Editing a nanobody against flagellar assembly factor FliW

The starting design is a 124-residue nanobody (VHH) directed at FliW, a flagellar assembly factor from Alicyclobacillaceae. All structures and binding effects here come from computation, not measurement.

Target sequence: MLIHTTRFGNLEVGDQQVLTFPKGLPGFEDLKRYVMIELEEYQPFLFMQSLEDPDLTFILMDPYPYVSDYPNRDTIRKEAGWDTVETGHILVRVIATIARNGVITLNLLAPILIHTRNNTGEQVILHAFNHLSFRYPLVMTCLKESTEVQGSCSY

Starting nanobody: DVQLVESGGGLVHPGGSLRLSCAASGRTSSLAGMGWFRQAPGKDREFVAAIIFLFEAEYYADSVQGRFTISRDNDKNSVYLQMNSLKPEDTAVYYCAARRRLSRTLGPEEFDYWGRGTQVTVSS

Folding the sequences together gives this model.
Amino acid sequence: MLIHTTRFGNLEVGDQQVLTFPKGLPGFEDLKRYVMIELEEYQPFLFMQSLEDPDLTFILMDPYPYVSDYPNRDTIRKEAGWDTVETGHILVRVIATIARNGVITLNLLAPILIHTRNNTGEQVILHAFNHLSFRYPLVMTCLKESTEVQGSCSY
Amino acid sequence: DVQLVESGGGLVHPGGSLRLSCAASGRTSSLAGMGWFRQAPGKDREFVAAIIFLFEAEYYADSVQGRFTISRDNDKNSVYLQMNSLKPEDTAVYYCAARRRLSRTLGPEEFDYWGRGTQVTVSS
């Protein structure tokens, strides 16, 4: 199908590319269908584009390479009530919020789980891990030296 | 495969303003961002500002924060640097730069394409 998007222009989306959120996302419960857009230029980030709202794009990333001690997939699977889904068929992604001033924060408390075999997703709150931040800073530096400082430059 | 052309440099009194422009041509759809660097005589090239296109995020060196504004014209593949409250220490050759990929830093080694530069001189 051909869709129009504010960020990506016109996209052709096949039926097998459709990611369905049966419950929607909190705050966007009526928007249930999305497509994942992976651009080499924007790795490690992914874009999750609504098929129903041209202006709505979520920015996602894999938390595990960047967040020490993040709960493993099996733990998240059980916390989310996905006990019948094999762990190897679950992707864990977190929403990244990028402010205009370039500050990047990750919602570690409410990951998005994706069932890779049926292309369904759900945003879940990890209530047992209430120490996790909704706004975890992804530390960046403006200098070539990789001194991680909150609120510096690029992700 | 990407060419960058700067314009808008010149001589200005302290406290004045200049607007630099950078036009990108060629394979510009492969770019993740563009920015500005500057180099004063005898110094290393230093970061000034950058914009990451699909994030719509603007980054500034501490020395220019609040005085300089980077912006993009989506229709023309052009990036601008509005420089206000200019100081003599802003005197430098200003280079437009473009990058294909994100990375953890905004150092010059992370930018793949460079313009030829435009001189900015702030002097009484």

Numbering is sequential along each chain, with no antibody scheme. All three binder loops meet around target Y42. In CDR1, A32 rests against target E41 and Y42. In CDR2, L54 and F55 cover a hydrophobic patch of target F8, Y42, F45, F47, I59 and I98, while E58 and Y59 meet a target strand at R100 and G102. In CDR3, R101 forms a salt bridge with target E40, L102 pairs its backbone with that of target E41, and R104 and E109 reach target E148 and K144. Each variant is built on, and compared with, the best design so far, called the reference.

What Y59->L produces is essentially unaltered predicted binding. Leucine gives up the tyrosine's hydrogen bond to the backbone of target G102 but still lies against that residue, and binder I52 loses contact with target Y42. The hydrogen bond appears dispensable here. The starting design remains the reference.

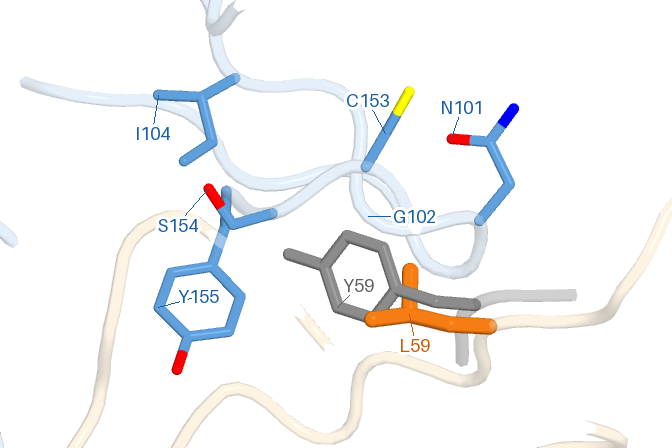
Binder Y59->L near target N101 and G102, with the old side chain gray, the new one orange and target residues blue. These views use one predicted model apiece and draw its polar contacts as dashes; some don't hold up in repeat predictions, and the text doesn't count them.

The A32->V/F55->L/Y59->L variant is predicted to bind the target far better. V32 keeps the alanine's contacts with target E41 and Y42, L55 touches the same hydrophobic residues as the phenylalanine, and L59 stays against target G102 without the hydrogen bond. The nanobody shifts, and its E56 gains a salt bridge with target R7, while its I52 and R101 stop packing against target Y42 and E40, respectively. Since the edit at 59 is neutral alone, a better fit at 32 or 55 is plausible, but this variant cannot divide the credit. All three edits enter the new reference.

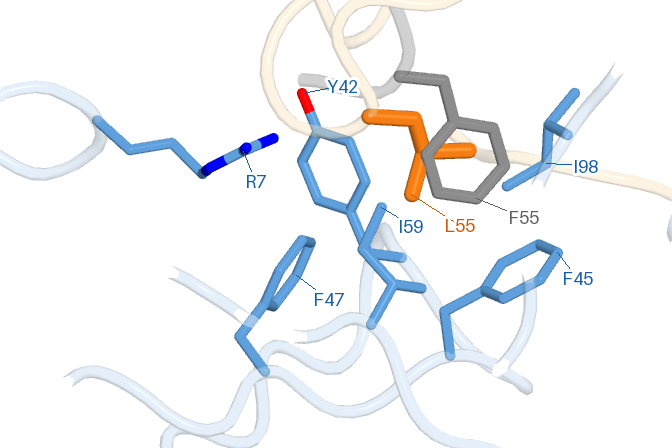
Binder F55->L among target Y42, F45, F47, I59 and I98.

With L54->I/R101->S/E110->Y, modelled binding weakens sharply. I54 retains the backbone hydrogen bonds to target R7 and Y42 but no longer packs against R7. S101 loses the salt bridge to target E40 and only grazes E41, position 110 has no lasting contact in either form, and the pose moves. Losing the charge pair and changing the branching at 54 may both cost something. None of these edits is kept.

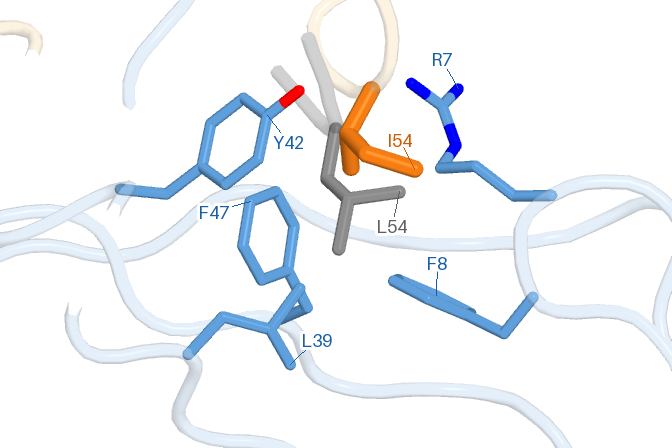
Binder L54->I beside target R7, F8, Y42 and F47.

For E56->Y/L59->T/L106->Y, the direction of predicted binding is downward. Y56 still lies against target R7 but cannot form the salt bridge, T59 hardly reaches target G102, and Y106 loses the leucine's contact with target T141. As the binder repositions, its L55 also leaves target I98. With losses at every edited site, no single edit can be blamed, and the reference stands.

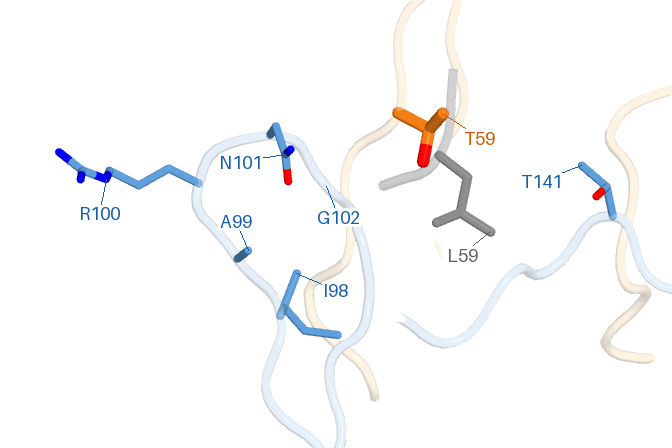
Binder L59->T near target R100, N101, G102 and T141.

Next is L102->M, and the resulting binder is predicted to be about as tight as the reference. Methionine preserves both the backbone hydrogen bond with target E41 and the packing against target Y42 and F45. This CDR3 position seems to accept another nonpolar side chain of similar size. Leucine stays.

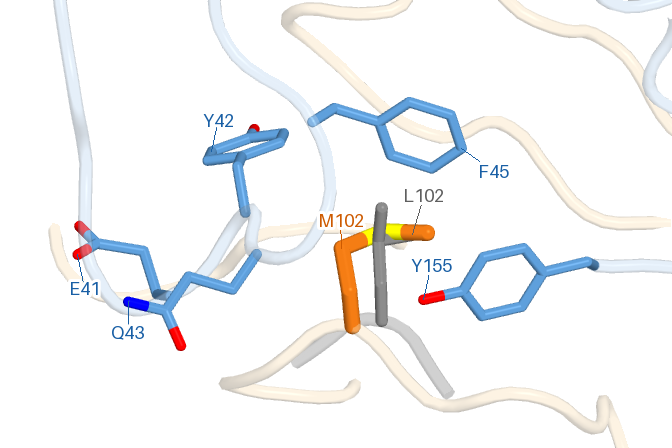
Binder L102->M beside target E41, Y42 and F45.

What L59->P/L102->V/P108->K yields is little change in computed binding. P59 leaves target G102, V102 keeps the leucine's contacts and adds target Y155, and K108 forms a salt bridge with target E145. In the altered pose, binder I52 and L55 also reach target Y155 and binder T105 meets target T141, but L55 loses target I59. Gains and losses may cancel, or the new contacts may be worth little. The reference is unchanged.

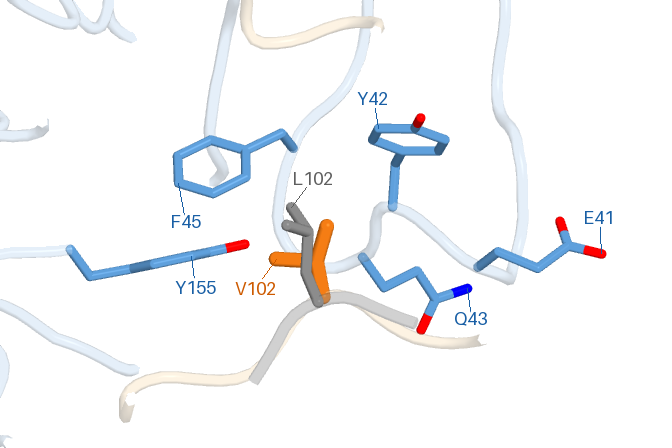
Binder L102->V beside target E41, Y42, F45 and Y155.

The T105->G variant is expected to bind the target about as well as the reference. Threonine rests against target C142, whereas glycine only brushes target M140 and T141, and the pose adjusts. The threonine's contact apparently contributes little. The edit is not carried forward.

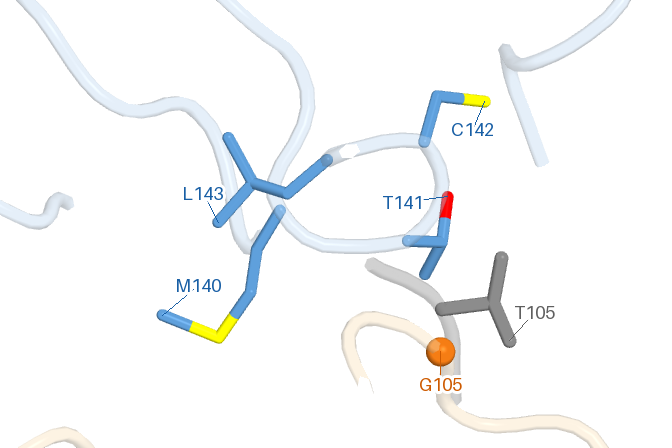
Binder T105->G along target M140, T141, C142 and L143.

With L31->R/F53->W/R104->D, predicted binding weakens. R31 loses the leucine's faint contact with target Y42, and W53 skims Y42 just as the phenylalanine does. D104 gains a backbone hydrogen bond with target T141 as the nanobody moves. These contacts do not explain the decline, though altered charge or added bulk could play a part. The edits are dropped.

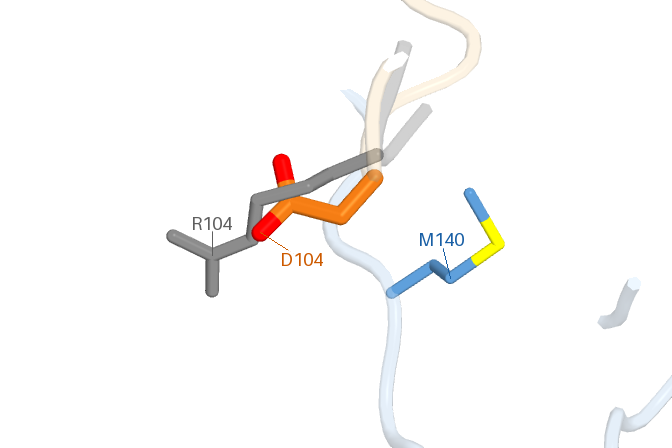
Binder R104->D near target M140.

For E56->I, computed binding goes down. Isoleucine still touches target R7, but the salt bridge is gone, with no other contact changing. This suggests that the negative charge is what counts opposite the arginine, in line with the earlier variant that put tyrosine here. E56 stays.

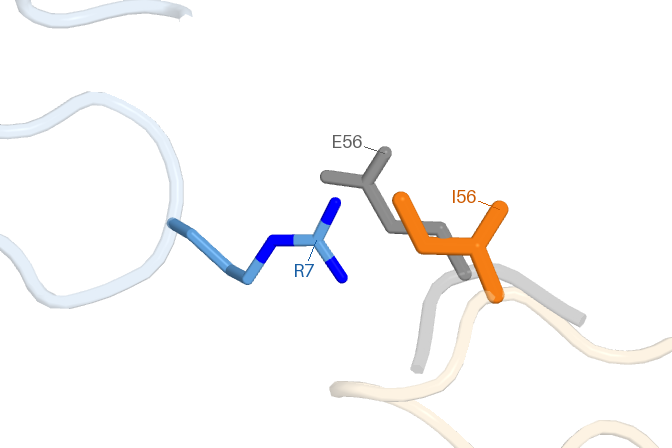
Binder E56->I next to target R7.

The edit under evaluation is L55->F, and it gives a looser predicted binder than the reference. Restoring phenylalanine keeps the contacts with target Y42, F45, F47, I59 and I98 and adds M140, but displaces the pose. The smaller, more flexible leucine probably lets the loop seat better, even though it touches less. This reversal isolates one of the three edits adopted together and supports giving L55 some of the credit. Leucine is retained.

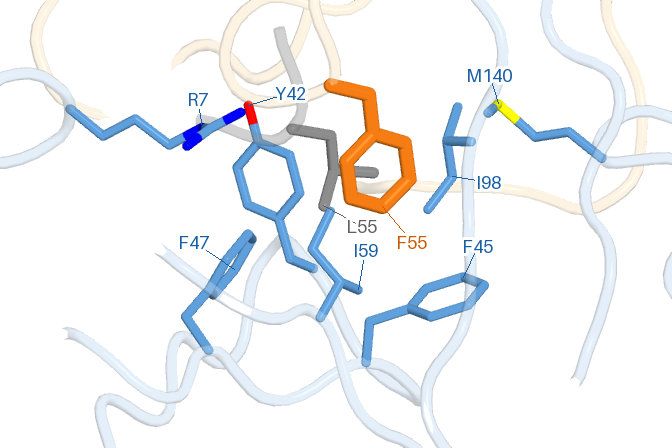
Binder L55->F among target Y42, F45, F47, I59, I98 and M140.

What R104->K produces is much the same modelled binding. Both basic side chains make only glancing contact with target M140, T141 and C142. Elsewhere, binder L59 comes away from target G102 at no evident cost. A conservative swap at a loosely engaged site seems to matter little, and R104 remains.

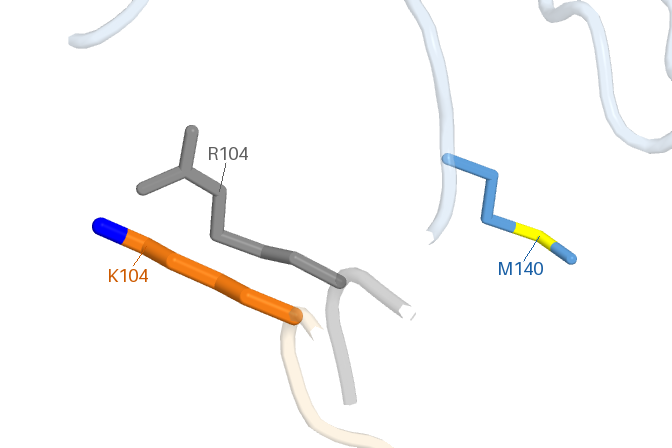
Binder R104->K near target M140.

The F53->Y/E56->D/L59->D variant is predicted to bind the target far worse. Y53 stays at the edge of target Y42, and the shorter D56 keeps the salt bridge to target R7 but loses its packing there. D59 leaves target G102 and scarcely meets target R100 and N101. The pose changes, and binder R101 loses its salt bridge to target E40, so edits in CDR2 can disturb CDR3 as well. Their separate effects are unresolved, and none is kept.

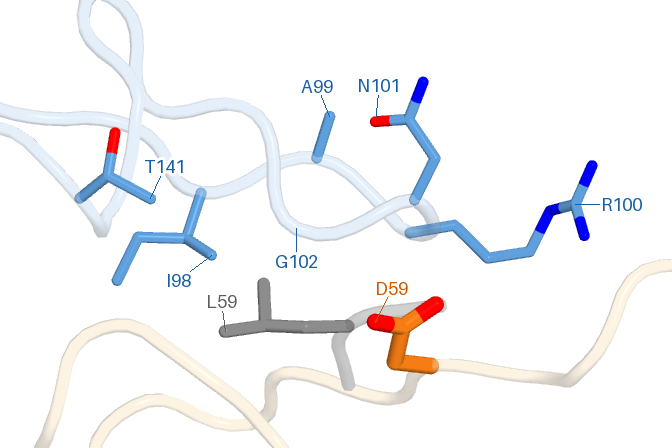
Binder L59->D near target R100, N101 and G102.

With V32->M, computed binding falls steeply. Methionine keeps the backbone hydrogen bond and packing with target Y42 but loses contact with target E41. A compact side chain seems to fit against both residues in a way that a long one cannot, since alanine and valine each touch the pair. V32 stays.

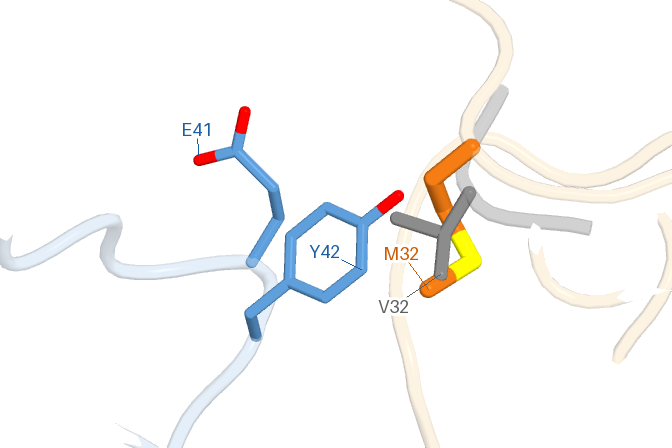
Binder V32->M beside target E41 and Y42.

For R100->Y in the binder's CDR3, predicted binding moves downward. Arginine and tyrosine both make only marginal contact with target E41, so the contacts offer no explanation. A positive charge near acidic target E40 and E41 may help, or arginine may support the loop's shape. The reference keeps it.

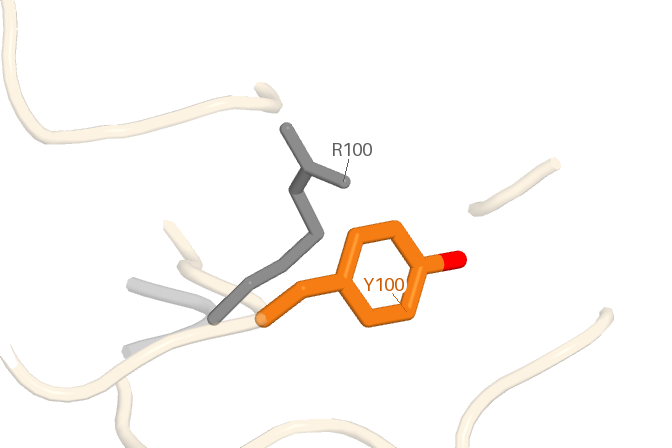
Binder R100->Y, with no target residue close enough to draw.

Next comes L54->P, and the result is a far looser predicted binder than the reference. Leucine nestles against target R7, F8, Y42 and F47 and makes backbone hydrogen bonds to R7 and Y42. The proline variant cannot be placed reliably on the target, so its contacts are unknown. Proline lacks a backbone NH and restricts the chain's geometry, which could disrupt both the bonding and the shape of CDR2. L54 is retained.

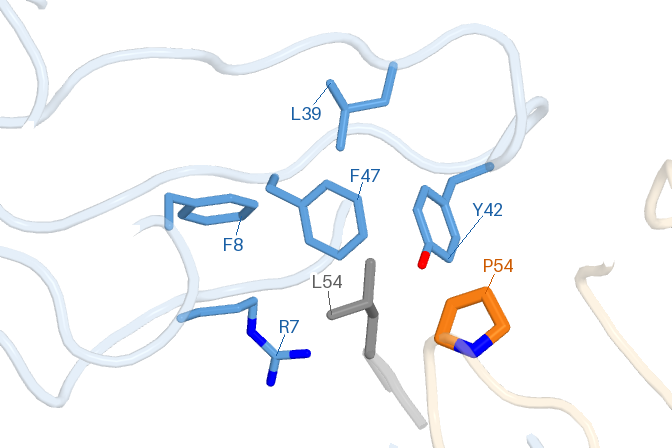
Binder L54->P with target R7, F8, L39, Y42 and F47.

What L106->T produces is weaker modelled binding. Leucine leans on target T141, whereas the smaller, more polar threonine finds no stable partner, and the binder shifts. Position 106 appears to need enough nonpolar bulk to reach this target loop. The edit is set aside.

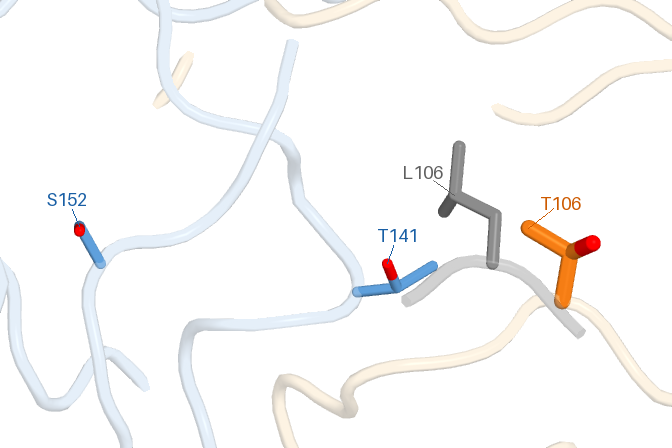
Binder L106->T near target T141 and S152.

The L106->F variant is predicted to bind the target better. Phenylalanine keeps the contact with target T141. Nearby, binder R104 gains a backbone hydrogen bond with target L143 and a salt bridge with target E148, and binder I52 returns to target Y42. The ring may steady CDR3 against the target loop. Tyrosine here lost the T141 contact, perhaps because of its hydroxyl or the two edits that came with it. F106 joins the reference.

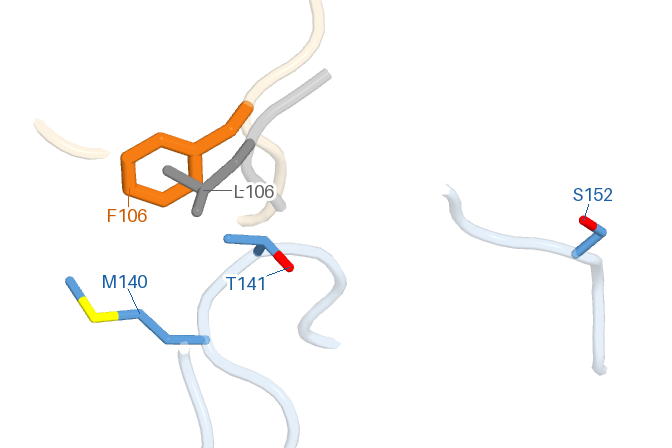
Binder L106->F near target M140, T141 and S152.

With R99->L, predicted binding improves. Neither side chain holds a contact with the target, so the effect is probably indirect, perhaps through the conformation of CDR3. Binder framework residue Q65 gains a hydrogen bond and packing with target N101, and binder R101 adds a hydrogen bond to the backbone of target E40. In exchange, binder A57 leaves target I98 and binder R104 loses its bond with target L143. L99 is carried forward.

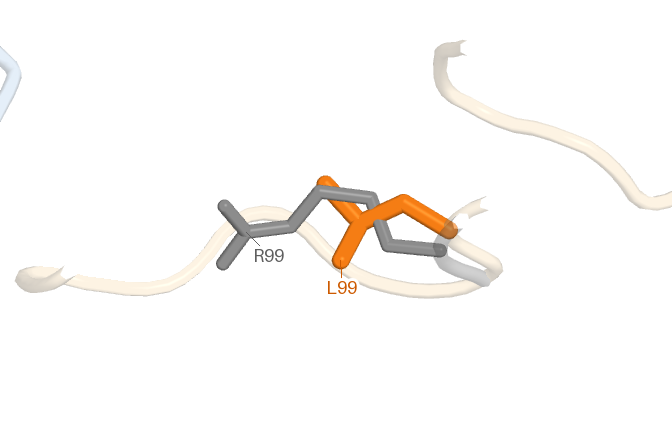
Binder R99->L, with no target residue close enough to draw.

The best design overall carries A32->V/F55->L/Y59->L/R99->L/L106->F. It is predicted to bind far better than the start, and its interface is modelled with confidence.

Final nanobody: DVQLVESGGGLVHPGGSLRLSCAASGRTSSLVGMGWFRQAPGKDREFVAAIIFLLEAELYADSVQGRFTISRDNDKNSVYLQMNSLKPEDTAVYYCAALRRLSRTFGPEEFDYWGRGTQVTVSS

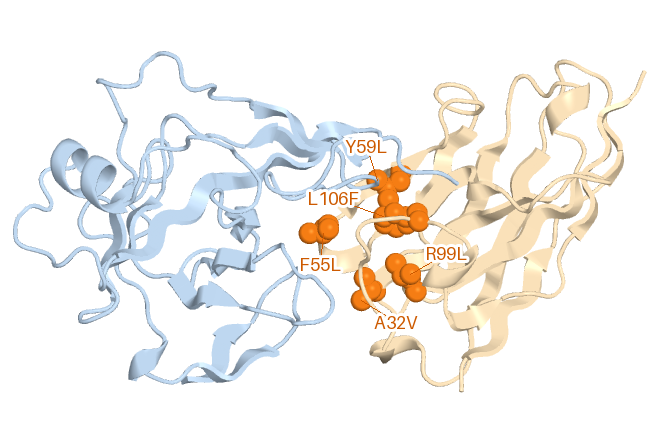
The final complex, with the target pale blue, the binder pale orange and side chains that differ from the start as orange spheres.

The predictions favor a binder that surrounds target Y42 and its hydrophobic neighbors with well-sized aliphatic side chains: compact valine at 32, leucine at 54 and 55, and a nonpolar residue at the more tolerant 102. Around that core they favor complementary charges, with binder E56 opposite target R7 and, on less direct evidence, binder R101 opposite target E40. Phenylalanine is the preferred residue at binder 106, against target T141. Among binder positions with little or no contact, leucine does better than arginine at 99, and arginine better than tyrosine at 100. Binder positions 59, 104 and 105 tolerate some change.

The predictions disfavor proline at binder 54, a long side chain at 32, phenylalanine at 55, loss of the acid at 56 and a small polar residue at 106. On this target they reward fit and charge pairing more consistently than simply touching more residues.